Client: The target is methionine--tRNA ligase from Planctomycetota: MRTHHETPPFTNQRGPAMSETQITAADAPATQQPAGKPEITFDDFAKIDLRVAKVVHAEPHPNADKLLKLQLDDGSGTPRQICAGIRAQYAPEDLVGKLIVIVANLAPRKLRGEESRGMLLAASDAEKGAEERSVVVISPSADIAPGAIVS

The starting nanobody, numbered sequentially like the target, is: QVQLVESGGSLVQPGGSLRLSCAASGRTSDIIFMGWFRQAPGKEREFVAAIDWDDGRTNYADSAKGRFTLSRDNTKNTVYLQMNSLKPDDTAVYYCAAQDGDDWALYEGTAEYWGQGTQVTVSS

The two are predicted to dock like this:
């Protein structure tokens, strides 16, 4: 008799069997969480440059319906532009003056023709496309200067 | 919303070639990556290749490098996966996937849209 077990969907720790549990866990109830990512080393984390930045200007992205174009004070003395997919959750005026946390050392790229030099961090409580999904930008709990290192 | 339709899956002999297509329709203006995943029987779905919609840069899984080429036709909102030197281990359902928003890489957790899949079978 042939046993084809241990192609089990959970041996890689991130790939559940047929992804059924991830789909059913969209309503993050107190007893169930989305699957975690694989373990990393501290050296992996240390490569990420996390910083506080202040939103000094925000406007809709000219070529993408889900994006906002943000101008940031990152403490460097040179303005930083990022594009962020939070237009459904935030009006531009609600962001101006807000402190946010960014990944500052992503290689720059264009998103629908506009440069993005990093990304902001946001928390969400459901998968993309879920009917009831909150997306909340991550901010320091108290005032702190733009450019502050996050660790 | 975005709809993804794959085509081109077939039965081929080892060493053969096959070209898959994936056409996107609907609200495609926010797409930032399109690409391919595959799922062999009894295995987890795995990343194959993705293309950055803005600049056309591609990224490949190690199993695909050197054998598979991903390209796009912006006028048709279509990506193509050219698969050469096919092996029995490439037998799988191939799924087109896309993501929008501001994510920086396509992986299963960031893919928002999925096609229905197209079967590729490599057998003599």
């Amino acid at each position: 008799m042939r046993t084809h077990h241990e192609t089990p969907p959970f041996t890689n720790q991130r790939g559940p069997a047929m992804s059924e549990t991830q789909i059913t866990a969209a309503d993050a109830p107190a007893t169930q969480q989305p699957a975690g990512k694989p373990e990393i080393t501290f050296d992996d984390f240390a490569k990420i440059d996390l910083r506080v930045a202040k939103v000094v200007h925000a406007e809709p992205h000219p070529n993408a319906d889900k994006l906002l174009k943000l101008q940031l004070d990152d403490g460097s003395g040179t303005p930083r532009q990022i594009c962020a997919g939070i237009r459904a959750q935030y009006a531009p005026e609600d962001l101006v003056g807000k402190l946010i946390v960014i990944v500052a050392n992503l290689a720059p790229r264009k998103l629908r023709g506009e440069e993005s030099r990093g990304m902001l961090l946001a928390a969400s409580d459901a998968e993309k496309g879920a009917e009831e999904r909150s997306v909340v930008v991550i901010s320091p709990s108290a005032d702190i200067a733009p450019g502050a290192i996050v660790s | 919303q975005v709809q993804l339709v794959e085509s081109g899956g077939s039965l081929v002999q080892p060493g053969g070639s096959l070209r898959l297509s994936c056409a996107a329709s609907g609200r495609t203006s926010d797409i930032i990556f399109m690409g391919w995943f595959r799922q062999a029987p009894g295995k987890e779905r795995e990343f194959v290749a993705a293309i950055d919609w803005d600049d056309g840069r591609t990224n490949y899984a190690d199993s695909a490098k050197g054998r598979f080429t991903l390209s796009r036709d912006n006028t048709k909102n279509t990506v193509y996966l050219q698969m050469n030197s096919l092996k029995p281990d490439d037998t799988a359902v191939y799924y087109c996937a896309a993501q929008d928003g501001d994510d920086w890489a396509l992986y299963e957790g960031t893919a928002e849209y999925w096609g229905q899949g197209t079967q590729v079978t490599v057998s003599s």

Consultant: Every structure and binding effect here is a computed prediction, not a measurement.

Client: Is W to Y at position 104 likely to make the binder stickier?

Consultant: No, likely about unchanged, so W stays. Either CDR3 ring rests against the target's L106, R109 and M119. Tyrosine adds hydrogen bonds to target S116 and G118, perhaps offset by the binder's D30 and D54 losing theirs to target K66 and G113.

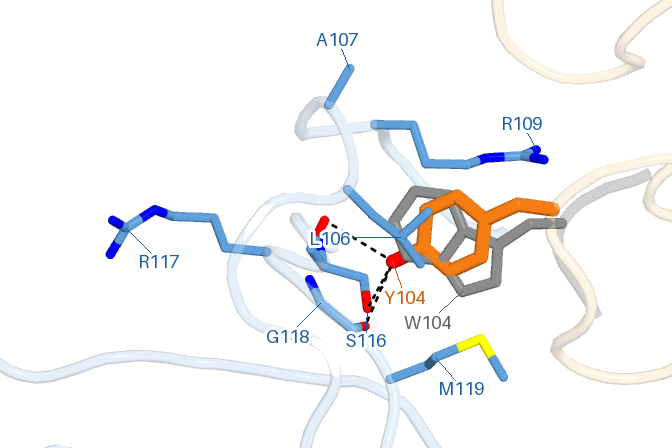
W to Y at position 104 near target L106, R109 and M119, with the old side chain gray, the new one orange and target residues blue. Dashes in these pictures mark polar contacts in a single prediction; the description keeps to bonds found in a majority of the models.

Client: Tighter or looser binding after D to E at position 52?

Consultant: Tighter, by prediction, and this becomes the parent sequence. The local contacts don't explain it, since this CDR2 residue goes from a salt bridge with target R109 to a faint touch. The gain may come from the binder resettling, which brings its I32 against target R112 and lets its D102 backbone hydrogen-bond to R109.

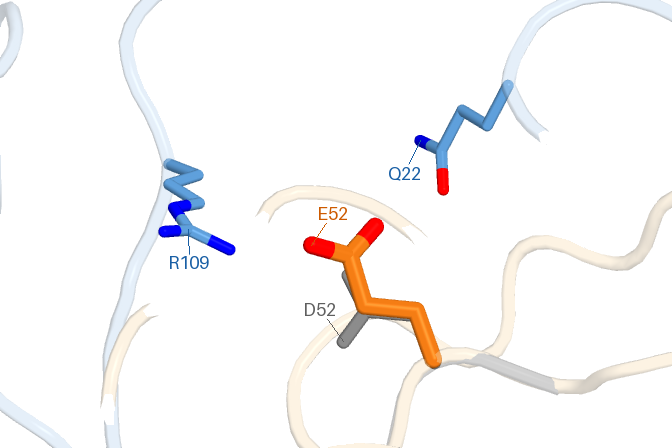
D to E at position 52 near target Q22 and R109, with the old binder overlaid on the new pose.

Client: Tell me if W to Y at position 104 compromises binding in this parent sequence.

Consultant: Yes, predicted binding is badly compromised, so W stays. Tyrosine still meets target L106, R109 and M119, but adds no hydrogen bonds this time. The binder moves, and its D102 loses the bond to R109. A substitution tolerated in one background can be costly in another.

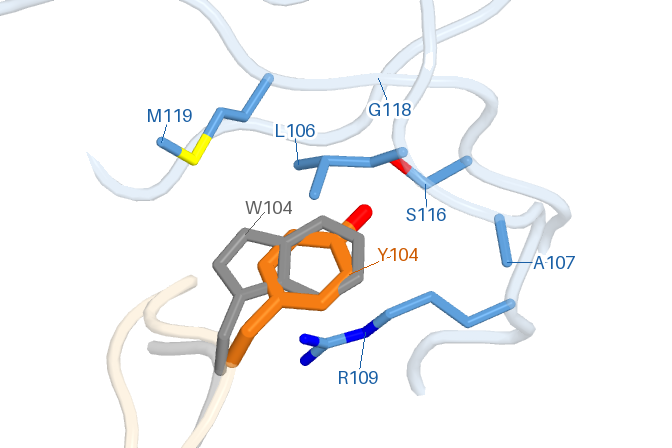
W to Y at position 104 among target L106, R109 and M119.

Client: Could you tell me whether affinity improves with D to E at position 30, D to Q at 54, N to H at 59 and G to L at 109?

Consultant: No, predicted affinity drops sharply, and the variant is discarded. It has no reliable placement on the target. In the parent sequence, D30 hydrogen-bonds to the backbone of target D65, and D54 to that of R112 and G113, while the binder's N59 and G109 contribute little contact. Disturbing those aspartates is a plausible cause, but no substitution is isolated.

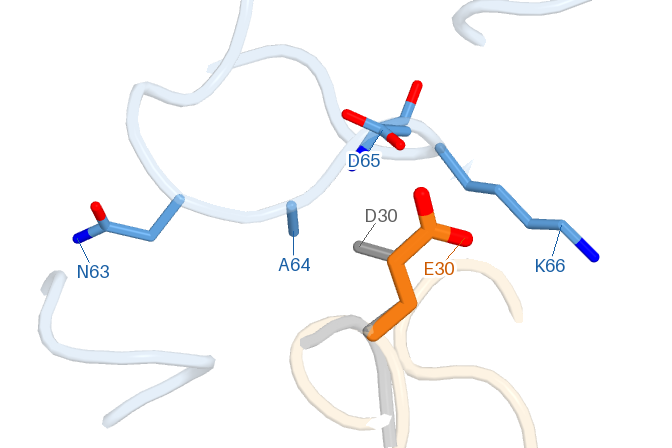
D to E at position 30 near target A64, D65 and K66, with the variant overlaid on the earlier pose.

Client: Is binding better after D to E at position 54 and D to Y at 102, or not?

Consultant: Not. It's predicted to be much worse, with no dependable binding arrangement, so both aspartates stay. The binder's D102 normally lies against target A84 and G85, hydrogen-bonding to the G85 backbone. A bulky ring may not fit there, or glutamate may be too long at 54.

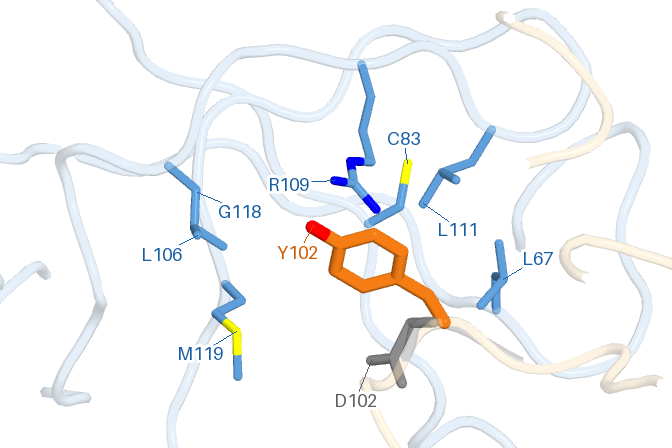
D to Y at position 102 near target L67, C83, R109 and L111.

Client: What does D to N at position 54 do to binding?

Consultant: It greatly weakens predicted binding, and D stays. The model cannot place this variant with confidence, although asparagine is nearly the same size. Aspartate nestles against target K110, L111 and R112, where its charge probably suits both the basic surroundings and the backbone NH groups of R112 and G113.

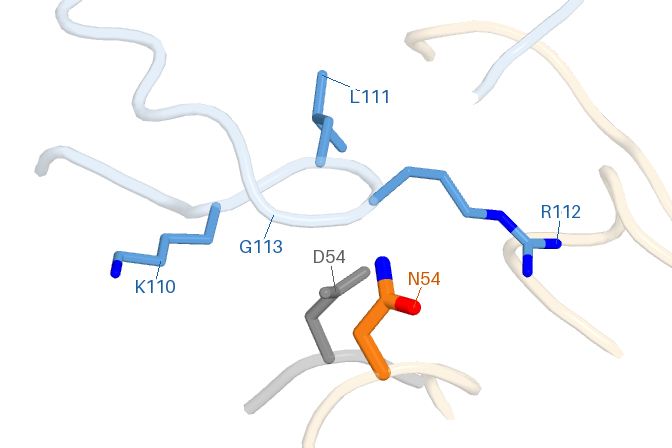
D to N at position 54 beside target K110, L111, R112 and G113.

Client: Is G to Q at position 101 likely to make the binder stickier?

Consultant: No, likely far less sticky, so G stays. Glycine only brushes target L67, L111 and K128, whereas glutamine hydrogen-bonds to D65 and presses against K66 and L67. But the binder is displaced: its D30 loses contacts with target A64 and D65, and its I32 leaves L111. The added side chain seems to crowd CDR1 out.

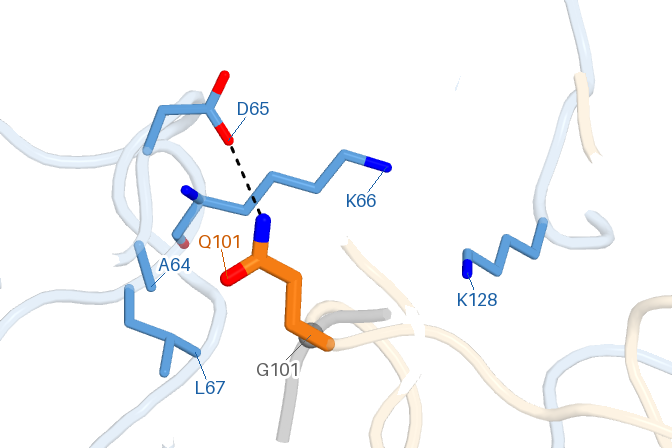
G to Q at position 101 near target D65, K66 and L67.

Client: Tighter or looser after S to N at position 29, D to E at 100, D to A at 103 and A to V at 105?

Consultant: Tighter, as modelled, and all four enter the parent sequence. N29 keeps its backbone bond to target R112 and adds a hydrogen bond to D65. E100 retains the salt bridge to target K66, while V105 makes no lasting contact. Positions 100 and 103 give up their bridges to target K128, but the binder's E112 gains one, and its D30 regains K66. No single substitution can take the credit.

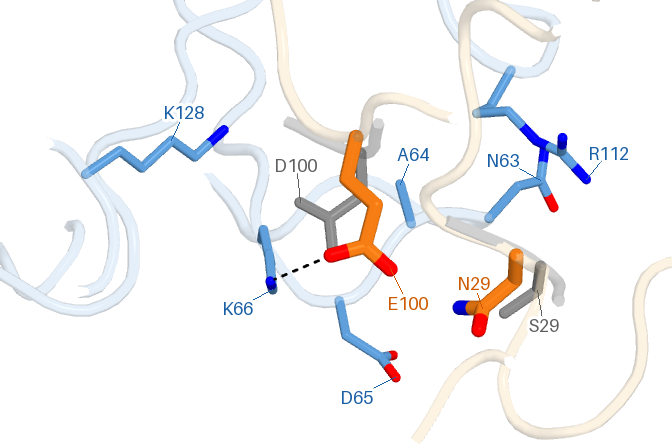
D to E at position 100 and S to N at 29, near target D65, K66, R112 and K128.

Client: Tell me if Q to E at position 99 with G to S at 109 compromises binding.

Consultant: It doesn't; it strengthens predicted binding, and both are carried forward. Neither position had a stable target contact. S109 still has none, but E99 forms a salt bridge with target K128. That charge pairing is a plausible explanation, though it isn't tested alone.

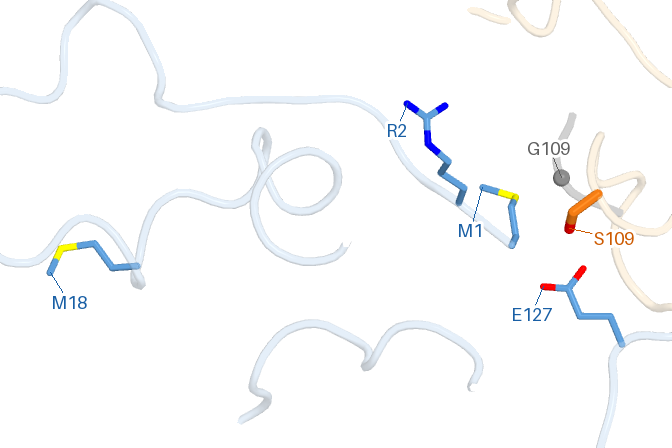
G to S at position 109 near target M1, R2, M18 and E127.

Client: I'd be much obliged to know whether D to W at position 54 improves affinity.

Consultant: No, computed affinity drops steeply, so D stays. Tryptophan leans on target N63, R112 and G113, but loses aspartate's backbone hydrogen bonds, and the binder's D102 loses its bond to target R109. Together with the asparagine result, this suggests that the site wants a small, negatively charged acceptor.

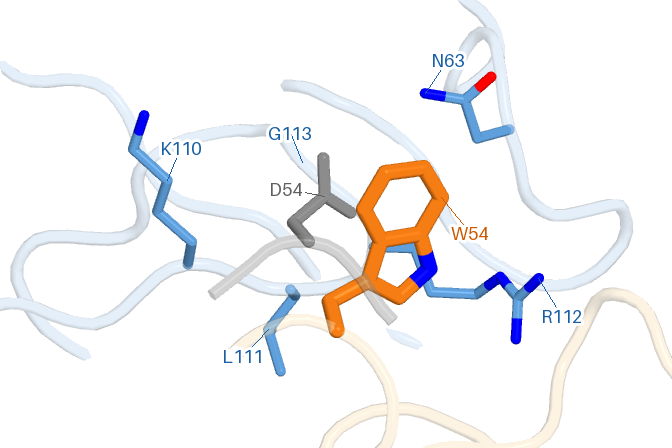
D to W at position 54 near target N63, R112 and G113.

Client: Is binding better after N to S at position 29 and S to G at 109, or not?

Consultant: Not. It's predicted to be far worse, and neither reversion is kept. In this parent sequence, N29 hydrogen-bonds to the backbone of target N63. Serine loses that, keeping only its backbone bond to R112, and the binder's I32 slips off R112. G109 just grazes target E127. Asparagine's longer reach may matter, but glycine could also loosen CDR3.

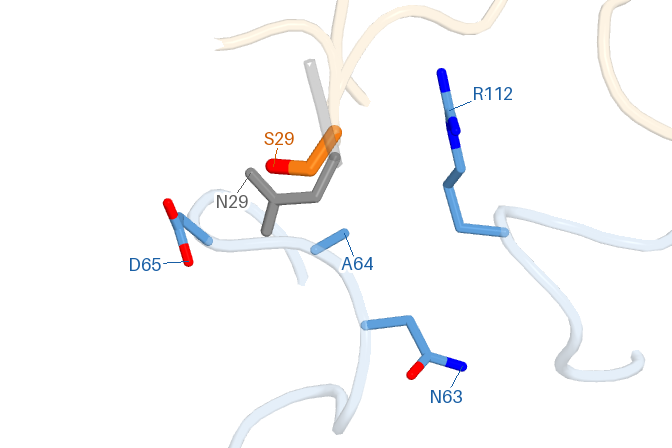
N to S at position 29 near target N63, D65 and R112.

Client: What do I to D at position 31 and S to Y at 109 do to binding?

Consultant: They weaken it greatly in the prediction, so both are dropped. D31 keeps the backbone bond to target R112, and Y109 hardly reaches target K37 and E127. The damage seems indirect. The binder's R27 loses its salt bridge to target D65 and approaches the like-charged R112, while its N29 and D54 lose bonds to N63 and G113. Either substitution could be responsible.

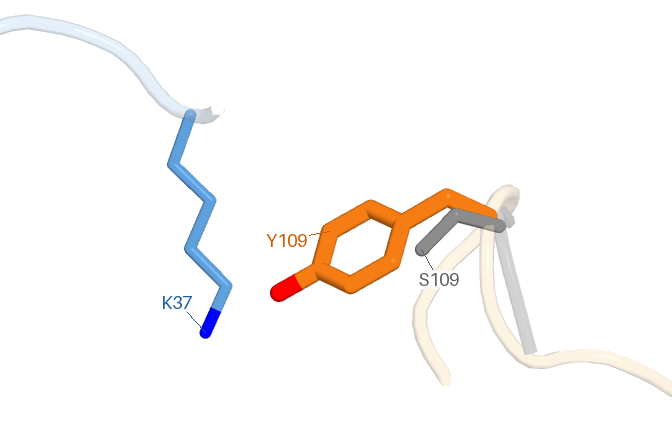
S to Y at position 109 near target K37, with the old binder overlaid on the new pose.

Client: Is T to S at position 110 likely to make the binder stickier?

Consultant: No, likely about the same, and T stays. Both side chains only skim target K128, so threonine's methyl group seems to matter little here. The binder's I32 loses contact with target R112 without evident cost.

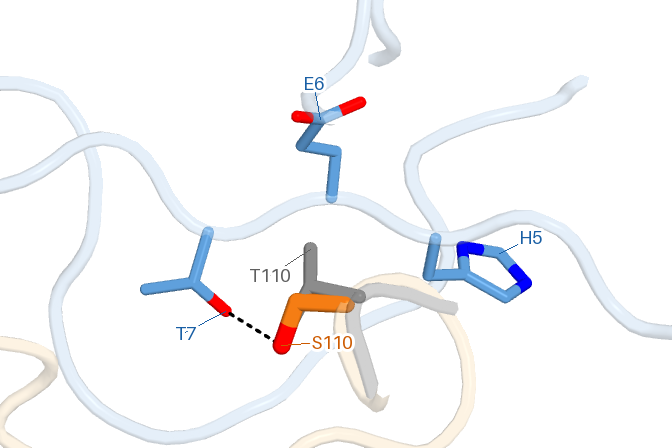
T to S at position 110 near target H5, E6 and T7, with the old binder overlaid on the new pose.

Client: Tighter or looser binding after Y to K at position 107?

Consultant: Tighter, by prediction, so K joins the parent sequence. Tyrosine had no consistent partner, whereas lysine forms a salt bridge with target E127. As the binder adjusts, its S109 also hydrogen-bonds to E127. A positive charge seems to bring this acidic residue into the interface.

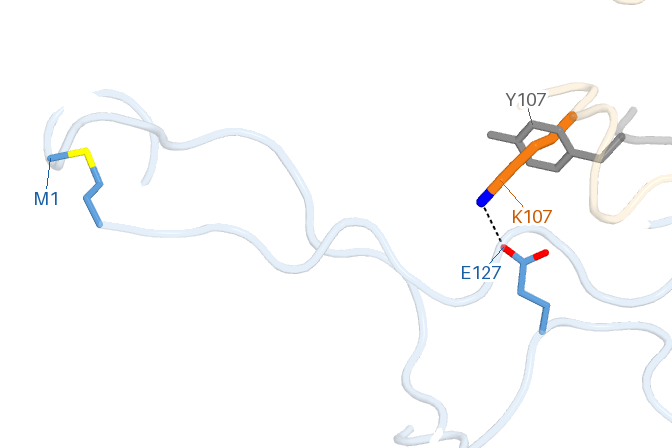
Y to K at position 107 near target M1 and E127.

Client: Tell me if K to S at position 107 with T to P at 110 compromises binding.

Consultant: Yes, predicted binding is compromised, and the parent sequence stands. S107 cannot keep the salt bridge to target E127, and the binder's S109 loses its bond there too. T110, now resting against target E127 and K128, gives way to a proline that scarcely meets K128. Losing the hold on E127 probably matters, though both substitutions may contribute.

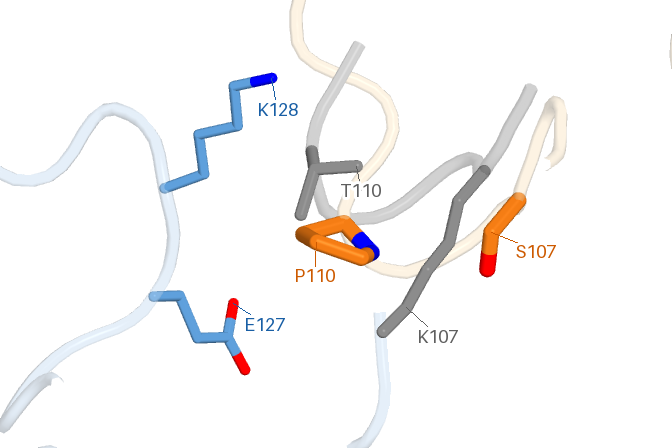
T to P at position 110 and K to S at 107, near target E127 and K128.

Client: Which design is best overall?

Consultant: The variant that introduces K107, predicted to bind far better than the start, with a confidently modelled interface: QVQLVESGGSLVQPGGSLRLSCAASGRTNDIIFMGWFRQAPGKEREFVAAIEWDDGRTNYADSAKGRFTLSRDNTKNTVYLQMNSLKPDDTAVYYCAAEEGDAWVLKESTAEYWGQGTQVTVSS

It carries N29, E52, E99, E100, A103, V105, K107 and S109.

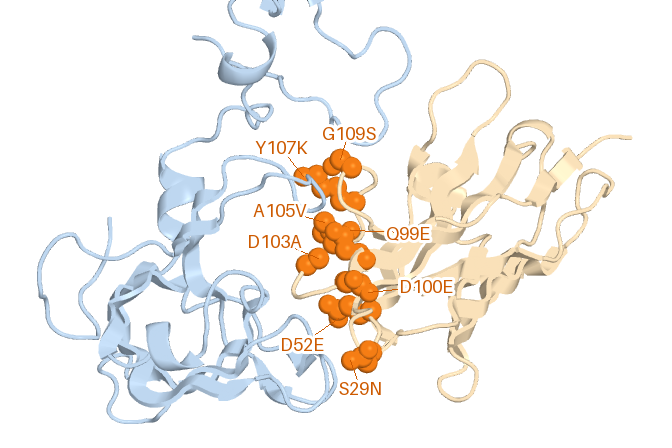
The final complex, with the target pale blue, the binder pale orange and side chains that differ from the start as orange spheres.

Client: What does this target want from a binder?

Consultant: The predictions favor acidic side chains facing its basic residues: the binder's E100 at K66, E99 and E112 at K128, and E52 at R109, a salt bridge in the final design. The target's acids suit basic and polar partners, with R27 and N29 at D65, and K107 and S109 at E127.

They also favor short aspartates that hydrogen-bond to target backbone, most clearly D54 at R112 and G113, along with D30 at D65 and K66, and D102 at G85. For nonpolar contact, the binder's W104 covers target L106, M119 and the stalk of R109, while its I32 meets L111.

They argue against replacing D54, crowding position 101 with glutamine, or counting on tyrosine at 104. Bulky residues at binder positions 102 and 109 are also suspect, though only tried alongside other substitutions.